# A nanobody against a bacterial VOC domain-containing protein

A leucine stands on one helix of the target, a bacterial VOC domain-containing protein, and all three CDR loops of the starting nanobody reach it. Every structure and outcome here comes from prediction, with no affinity measured.

Target sequence: MTNRLSPVPEGFHTVTPYLMVPDADRMVGFMEQTFAAEETFRARGSAGGTHVEVRVGDSMVMIGGLPGRDPQPAAIFLYMGGVDDIYGRALAAGATPIEEPEDRHSDGDRRAGFADPFGNSWFVAQRIEDISREELQERYDGRA

Starting nanobody: EVQLVESGGGLVQAGGSLRLSCVASGIDLSTNITAWYRQPPGNERDWVATIHRSKTFIADSVKGRFTVSRDNAKNTLYLQMNSLEPEDTATYYCWDRENQIWGQGTLVTVSS

Backbone model:
């Protein structure tokens, strides 16, 4: 048995979102209410910043909290079930509408979108129709 | 002074119906995002429904059984609960997002 250190930490993927916000606790609270997210780790730095790790489904999201920092908003696309449920939770938790839940026949997804209180954009979709890549292109060509 | 007051809770047999009310004073609910949450015994509050203007959103777990509505003339939010199940037993709370205020809650008990 070897104890080789993996370059990717347990519970992470090579691409891991990193949200920069002024208030980490508020960001975590929004994610817990909206996505049933789970905080798995936090640490405080000597400069007064906060690092938090939050699991959403199978993915880890990192949060850097630092009061007074200019926003660096992100756009995150999630594939999850319960799109309508998530959207209603998001509005109650402080989100601003971007897209109401709607079936998007061009993509085969039901999708919604909202901005959190820090200006990050969240798009949540669930696959509702399995469309081949060839058929997808045909649907796009018919739109043009 | 801003206040939300829930009413209409009580004991009901499974399969029954109840209509909860949330009367607001000191604020106008007509354009606010307002919601119903519920807290089952020994558990955390869980989202039930949201209303914003004329649009409503209902939790998947109660979709088809619960509806949310608002009477702007009475400044009152309603939750109509049909086909109640024992799992719906909880204290139900009204929430106004703009003012960040909860009501005191109304207890619903569904017996089998």
């Amino acid at each position: 048995m070897t104890n080789r250190l993996s370059p990717v930490p347990e519970g992470f993927h090579t691409v891991t979102p990193y949200l920069m916000v002024p208030d980490a606790d508020r960001m975590v609270g929004f994610m817990e209410q909206t996505f049933a997210a789970e905080e798995t780790f936090r640490a405080r730095g000597s400069a007064g910043g906060t690092h938090v790790e939050v699991r959403v489904g199978d993915s880890m999201v990192m949060i850097g909290g630092l009061p007074g920092r200019d926003p660096q908003p992100a756009a995150i696309f999630l594939y999850m079930g319960g799109v309508d449920d998530i959207y209603g939770r998001a509005l109650a938790a402080g989100a601003t509408p971007i897209e109401e839940p709607e079936d998007r026949h061009s993509d085969g997804d039901r999708r919604a979108g909202f901005a959190d209180p820090f200006g990050n954009s969240w798009f949540v979709a669930q696959r509702i129709e399995d469309i081949s890549r060839e058929e997808l292109q045909e649907r796009y060509d018919g739109r043009a | 002074e801003v206040q939300l007051v829930e009413s209409g809770g009580g004991l009901v047999q499974a399969g029954g119906s109840l209509r909860l009310s949330c009367v607001a004073s000191g604020i106008d609910l007509s354009t606010n995002i307002t919601a119903w949450y519920r807290q089952p015994p020994g558990n955390e509050r869980d989202w039930v429904a949201t209303i914003h203007r004329s649009k409503t959103f209902i939790a998947d777990s109660v979709k088809g059984r619960f509806t949310v509505s608002r009477d702007n003339a009475k400044n009152t939010l309603y939750l109509q609960m049909n086909s109640l199940e024992p799992e719906d037993t909880a204290t139900y709370y009204c929430w106004d997002r703009e003012n960040q205020i909860w009501g005191q809650g109304t207890l619903v008990t569904v017996s089998s």

Numbering runs sequentially along each chain rather than following an antibody scheme. The leucine is target Leu91. Nearby, the binder's framework lays Trp47 against target Asp85, Gly88 and Arg89, and Tyr37 against target Ala92, while binder Asp46 forms a salt bridge with that arginine. Each trial mutates the running best, initially this starting design.

## Trial 1: Leu29→Ile, His52→Tyr, Phe57→Tyr

What follows from one CDR1 mutation and two new tyrosines in CDR2? Predicted binding is stronger, and the variant becomes the running best. Binder Tyr52 rests against target Pro97, whereas histidine had no steady partner. Tyr57 keeps phenylalanine's contacts with target Tyr87, Gly88 and Leu91 but loses Pro101. Position 29 makes no lasting contact either way. Aromatic rings pair well with proline, so Tyr52 may contribute, though no mutation is isolated.

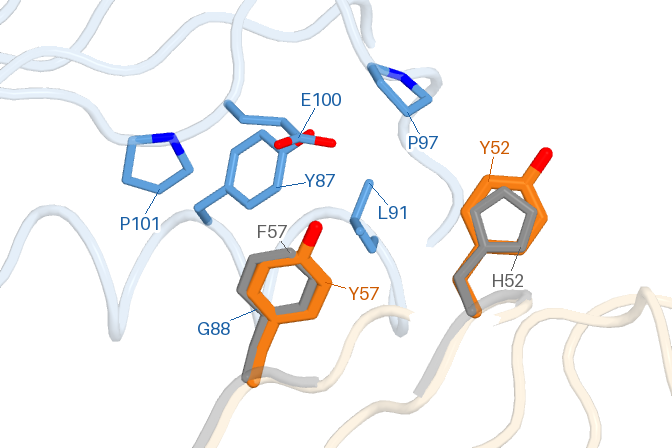
Phe57→Tyr and His52→Tyr near target Tyr87, Leu91 and Pro97, with old side chains gray, new ones orange and target residues blue. The close-ups each come from a single predicted structure, whose polar contacts are dashed; the text follows the consensus of the predictions, so the two can differ.

## Trial 2: Thr50→Val, Tyr57→Phe, Ala59→Ser

How does the design respond when CDR2 loses two hydroxyls and gains another? It scores far below the running best, with no reliable placement on the target. Binder Thr50 was hydrogen-bonded to the backbone of target Gly88, which valine's side chain cannot do. That loss is a plausible cause, since Phe57 was already accommodated in the starting design. Still, the change at Ala59, which only grazed target Asp85, cannot be excluded.

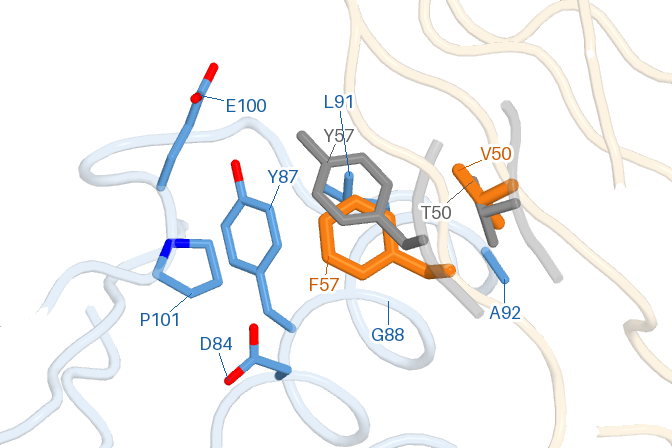
Tyr57→Phe and Thr50→Val beside target Tyr87, Gly88 and Leu91.

## Trial 3: Ile33→Val, Gln100→Lys

What about a smaller residue in CDR1 and a positive charge in CDR3? The pair is predicted to stabilize the complex and is carried forward. Binder Val33 touches target Leu91 just as isoleucine did. Lys100, replacing a glutamine without steady contacts, lies near target Arg26, where like charges should repel. These contacts do not explain the gain.

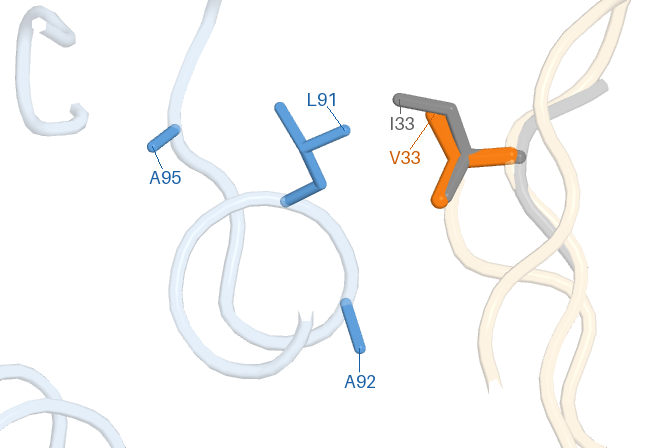
Ile33→Val beside target Leu91, Ala92 and Ala95.

## Trial 4: Thr34→Met

Does a longer, less polar side chain at this CDR1 position matter? The variant scores above the running best and replaces it. Neither residue holds a contact with the target, so the effect is presumably indirect, perhaps a shift in the loops. Binder Tyr52 now also meets target Leu91, and Tyr57 hydrogen-bonds to target Glu100. Meanwhile, binder Val33 eases away from target Leu91, and Thr50 stops packing against target Gly88, although its hydrogen bond remains.

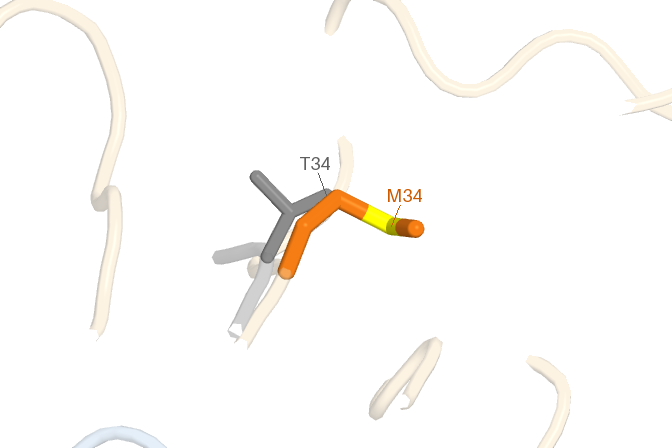
Thr34→Met, with no target residue close enough to draw.

## Trial 5: Ile29→Leu, Val33→Ile, Tyr52→His

What happens when three positions return to their starting residues? Predicted binding is weaker, so the running best stays. Binder Ile33 regains packing on target Leu91, as does Thr50 on target Gly88, and position 29 remains without a partner. However, His52 only brushes target Leu91 and Pro97, and binder Tyr57 loses its hydrogen bond. The larger ring at 52 may cover this nonpolar patch better, though the three effects cannot be separated.

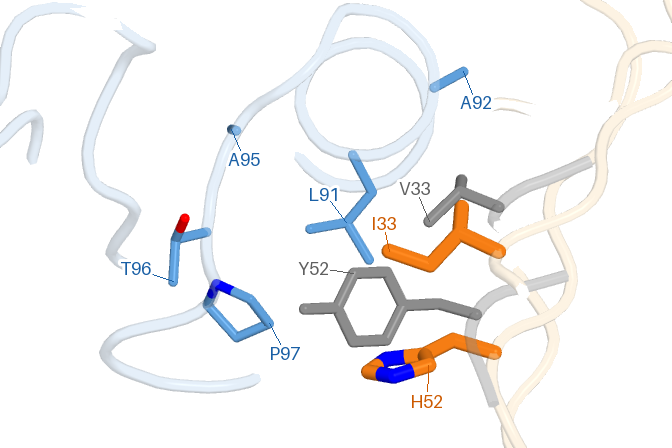
Tyr52→His and Val33→Ile near target Leu91, Ala92 and Pro97.

## Trial 6: Tyr52→Asp, Ile58→Val, Arg97→Lys

How does an acid in CDR2 fare alongside two conservative mutations? This combination is predicted to destabilize the complex greatly, leaving its arrangement uncertain. Aspartate puts charge where binder Tyr52 covered target Leu91 and Pro97. Lysine may not reproduce the hydrogen bonds from binder Arg97, in CDR3, to the backbone of target Leu91 and Ala95. Binder Ile58 had little contact to lose, so the other two are likelier causes.

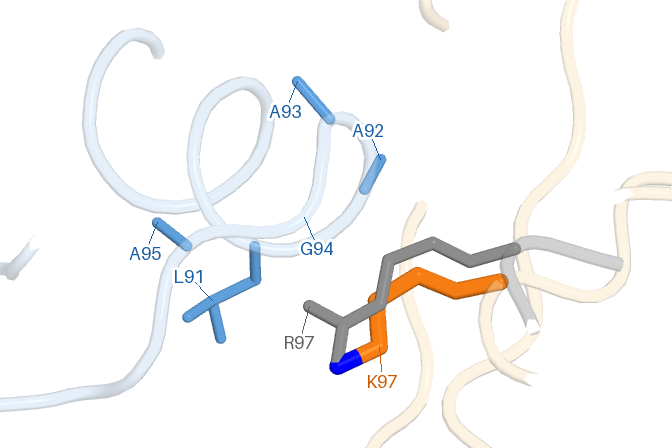
Arg97→Lys beside target Leu91, Gly94 and Ala95.

## Trial 7: Tyr57→Asp

What does aspartate alone do at this CDR2 position? Predicted binding is much weaker, and no dependable binding mode emerges. Binder Tyr57 lay across target Tyr87, Gly88 and Leu91 and bonded to Glu100. A short carboxylate probably covers that surface poorly and may also repel the glutamate.

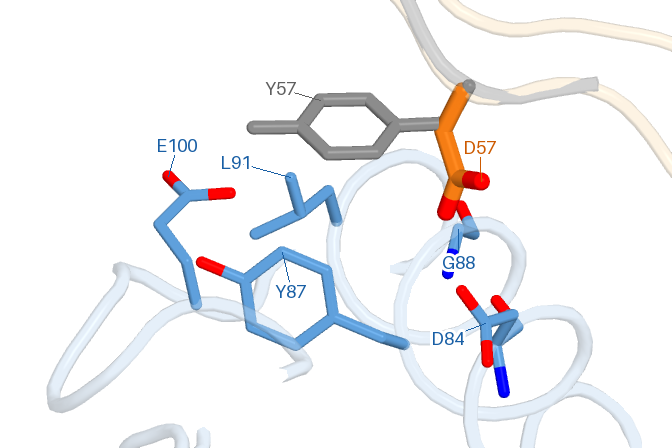
Tyr57→Asp laid onto the earlier design's pose, near target Tyr87, Leu91 and Glu100.

## Trial 8: Tyr57→Lys

And the opposite charge at the same position? Lysine also scores far below the running best, and the model cannot place the binder with confidence. Although lysine could in principle pair with target Glu100, both charges fare badly. This suggests that the surface formed by target Tyr87, Gly88 and Leu91 needs nonpolar cover.

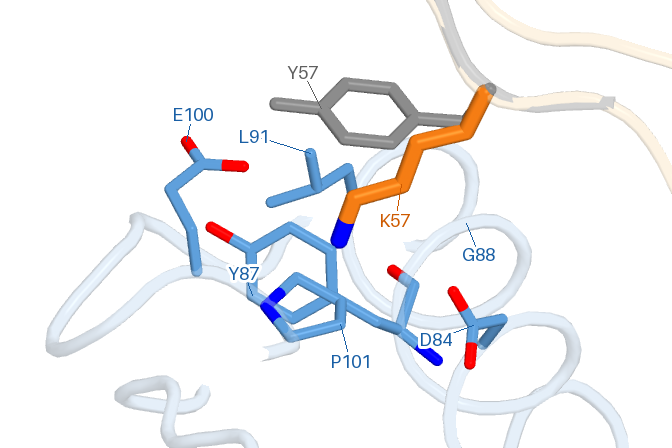
Tyr57→Lys laid onto the earlier design's pose, near target Tyr87, Leu91 and Glu100.

## Trial 9: Ala35→Ile, Arg97→Ser

What comes of enlarging a CDR1 residue while shrinking one in CDR3? The result is a large predicted destabilization, without a trustworthy structure. Binder Ala35 just reached target Ala92, so branched isoleucine may crowd the helix. Serine is probably too short to replace Arg97's backbone bonds or its packing on target Ala92 and Gly94. Either mutation could be responsible.

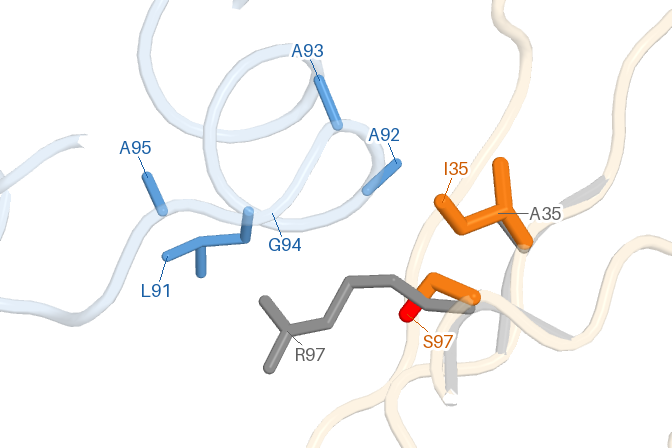
Arg97→Ser and Ala35→Ile laid onto the earlier design's pose, near target Leu91, Ala92 and Gly94.

## Trial 10: Ala35→Met, Lys55→Asn

How does methionine at 35 combine with asparagine in CDR2? Predicted binding is far weaker, with the binder's position unresolved. Neutral asparagine cannot keep the salt bridge between binder Lys55 and target Glu100, and methionine adds bulk beside target Ala92. Both enlargements of position 35 accompany large losses, hinting at limited room, but neither is tried alone.

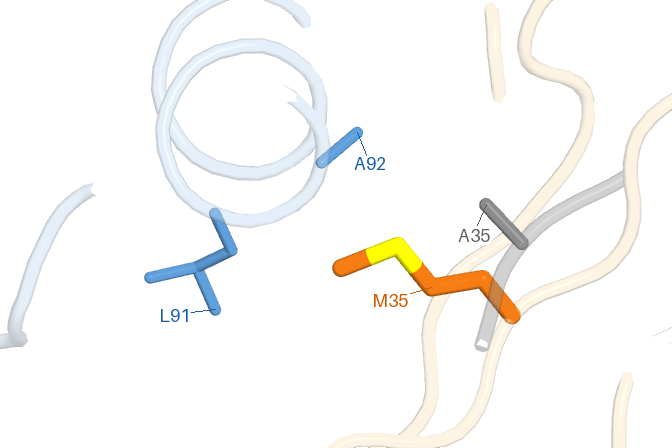
Ala35→Met beside target Leu91 and Ala92.

## Trial 11: Arg97→Tyr

What does an aromatic ring do at this CDR3 position? It scores about level with the running best, which is retained. The arginine's bonds to the backbone of target Leu91 and Ala95 disappear. Instead, binder Tyr97 hydrogen-bonds to target Arg26 and lies against Ala93 and Gly94, while binder Thr50 gains contact with target Leu91. The new contacts appear to offset the old, so arginine is not the only option.

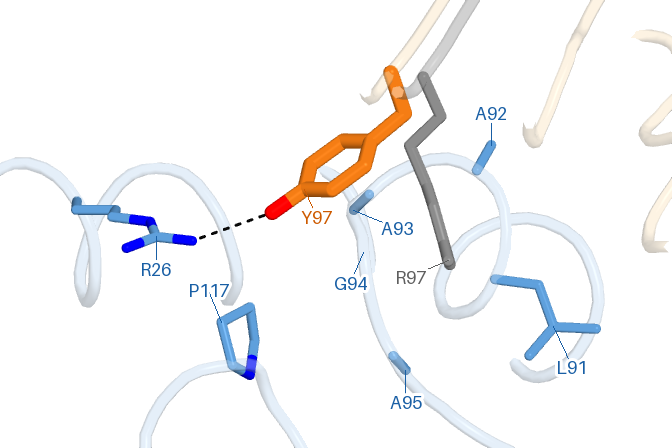
Arg97→Tyr near target Arg26, Ala93 and Gly94.

## Trial 12: Trp95→Phe

Does exchanging one aromatic residue for another in CDR3 make a difference? It is predicted to destabilize the complex severely. Binder Trp95 donates a hydrogen bond to the backbone of target Ala92, while phenylalanine has no donor in its ring and hardly reaches that residue. Binder Tyr57 also loses its bond to target Glu100. Added packing by binder Val33, Thr50 and Tyr57 does not compensate, suggesting that the indole is an important anchor.

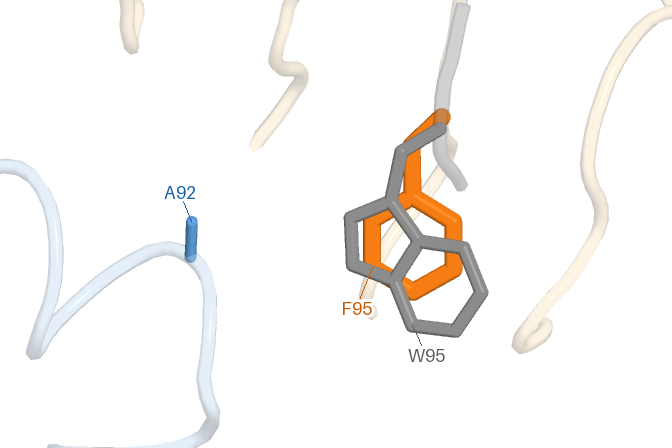
Trp95→Phe beside target Ala92.

## Trial 13: Ile58→Met

What changes with an unbranched side chain at this CDR2 position? Predicted binding is essentially unchanged, and Ile58 stays. Both residues merely skim target Asp85, so the position seems to contribute little directly.

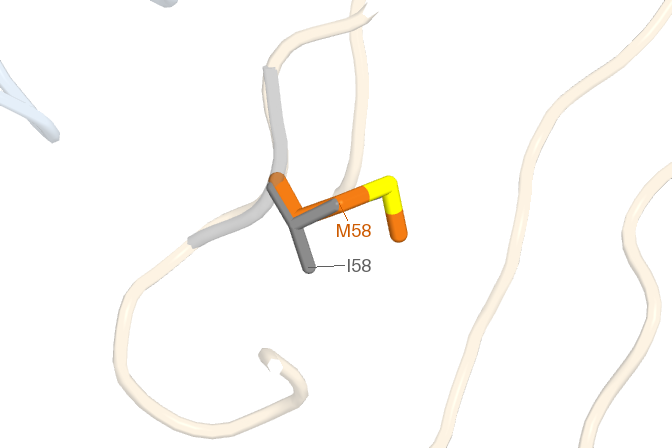
Ile58→Met, with no target residue close enough to draw.

## Trial 14: Tyr57→Leu

How does an aliphatic residue compare with tyrosine here? The two score about the same, and the running best keeps Tyr57. Binder Leu57 still covers target Tyr87, Gly88 and Leu91, but gives up the contact and hydrogen bond with Glu100. Taken with the aspartate and lysine results, this implies that hydrophobic packing matters more than the ring or its hydroxyl.

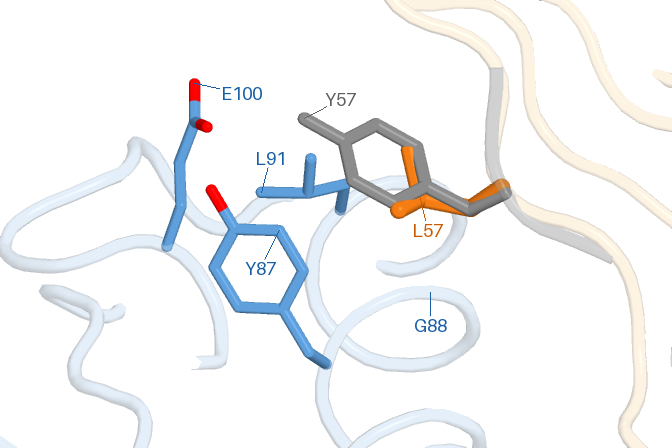
Tyr57→Leu near target Tyr87, Gly88, Leu91 and Glu100.

## Trial 15: Tyr52→Arg, Tyr57→Leu, Arg97→Ile

What if that leucine comes with arginine at 52 and isoleucine at 97? The variant falls far below the running best and yields no convincing complex. Leu57 is tolerated alone, which points toward the other mutations. Binder Arg52 brings charge to the patch at target Leu91 and Pro97, while Ile97 lacks the side-chain hydrogen bonding available to both arginine and tyrosine.

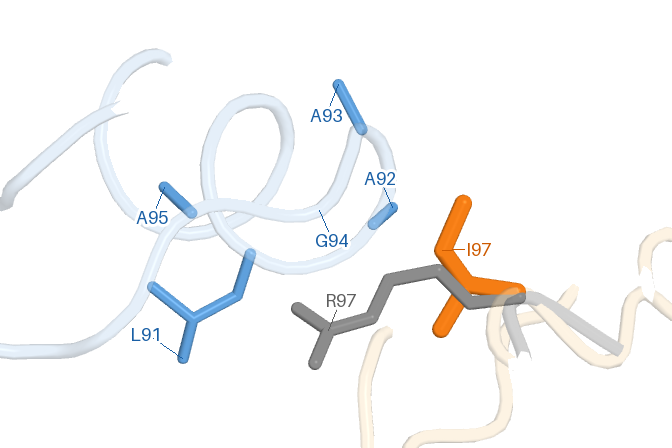
Arg97→Ile beside target Leu91, Gly94 and Ala95.

## Trial 16: Tyr57→Lys, Ile58→Tyr

How does lysine at 57 behave with a tyrosine next door? Predicted binding is much weaker, and the pose is again uncertain. Lys57 alone already causes such a loss, probably by leaving target Tyr87, Gly88 and Leu91 poorly covered. Tyr58, at a position that scarcely met target Asp85, provides no rescue, and its own effect is unknown.

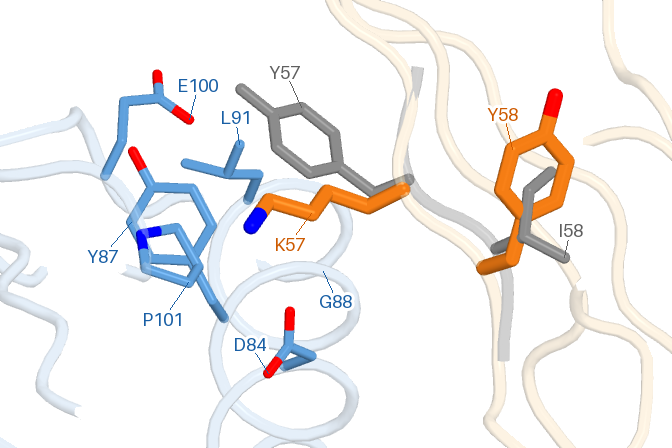
Tyr57→Lys and Ile58→Tyr laid onto the earlier design's pose, near target Tyr87, Leu91 and Glu100.

## The final design and the target's preferences

The overall best comes from trial 4 and carries Leu29→Ile, Ile33→Val, Thr34→Met, His52→Tyr, Phe57→Tyr and Gln100→Lys. It scores far above the start, with a confidently predicted interface.

Final nanobody: EVQLVESGGGLVQAGGSLRLSCVASGIDISTNVMAWYRQPPGNERDWVATIYRSKTYIADSVKGRFTVSRDNAKNTLYLQMNSLEPEDTATYYCWDRENKIWGQGTLVTVSS

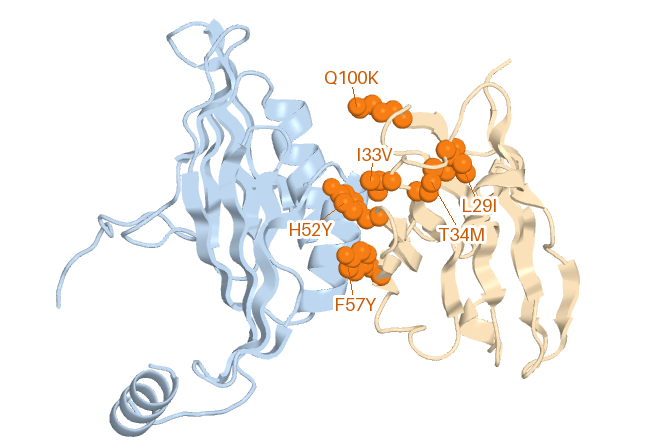
The whole final complex, with the target pale blue, the binder pale orange and side chains that differ from the start as orange spheres.

The predictions favor hydrophobic cover around target Leu91. Binder position 57 suits tyrosine or leucine, and Tyr52 appears to extend the cover to target Pro97. Met34 helps without steadily touching the target.

They also favor hydrogen bonds to the target's backbone, most clearly from binder Trp95 and possibly from Thr50. Position 97 accepts arginine or tyrosine, both large and able to hydrogen-bond. The binder's Lys55 and Asp46 salt bridges and its Tyr37 and Trp47 packing persist, though none is tested alone.

The clearest things to avoid are charge at binder position 57 and phenylalanine at 95. Evidence from combined mutations also argues, less firmly, against charge at 52, bulk at 35, serine, lysine or isoleucine at 97, and removing Thr50's hydroxyl or Lys55's charge.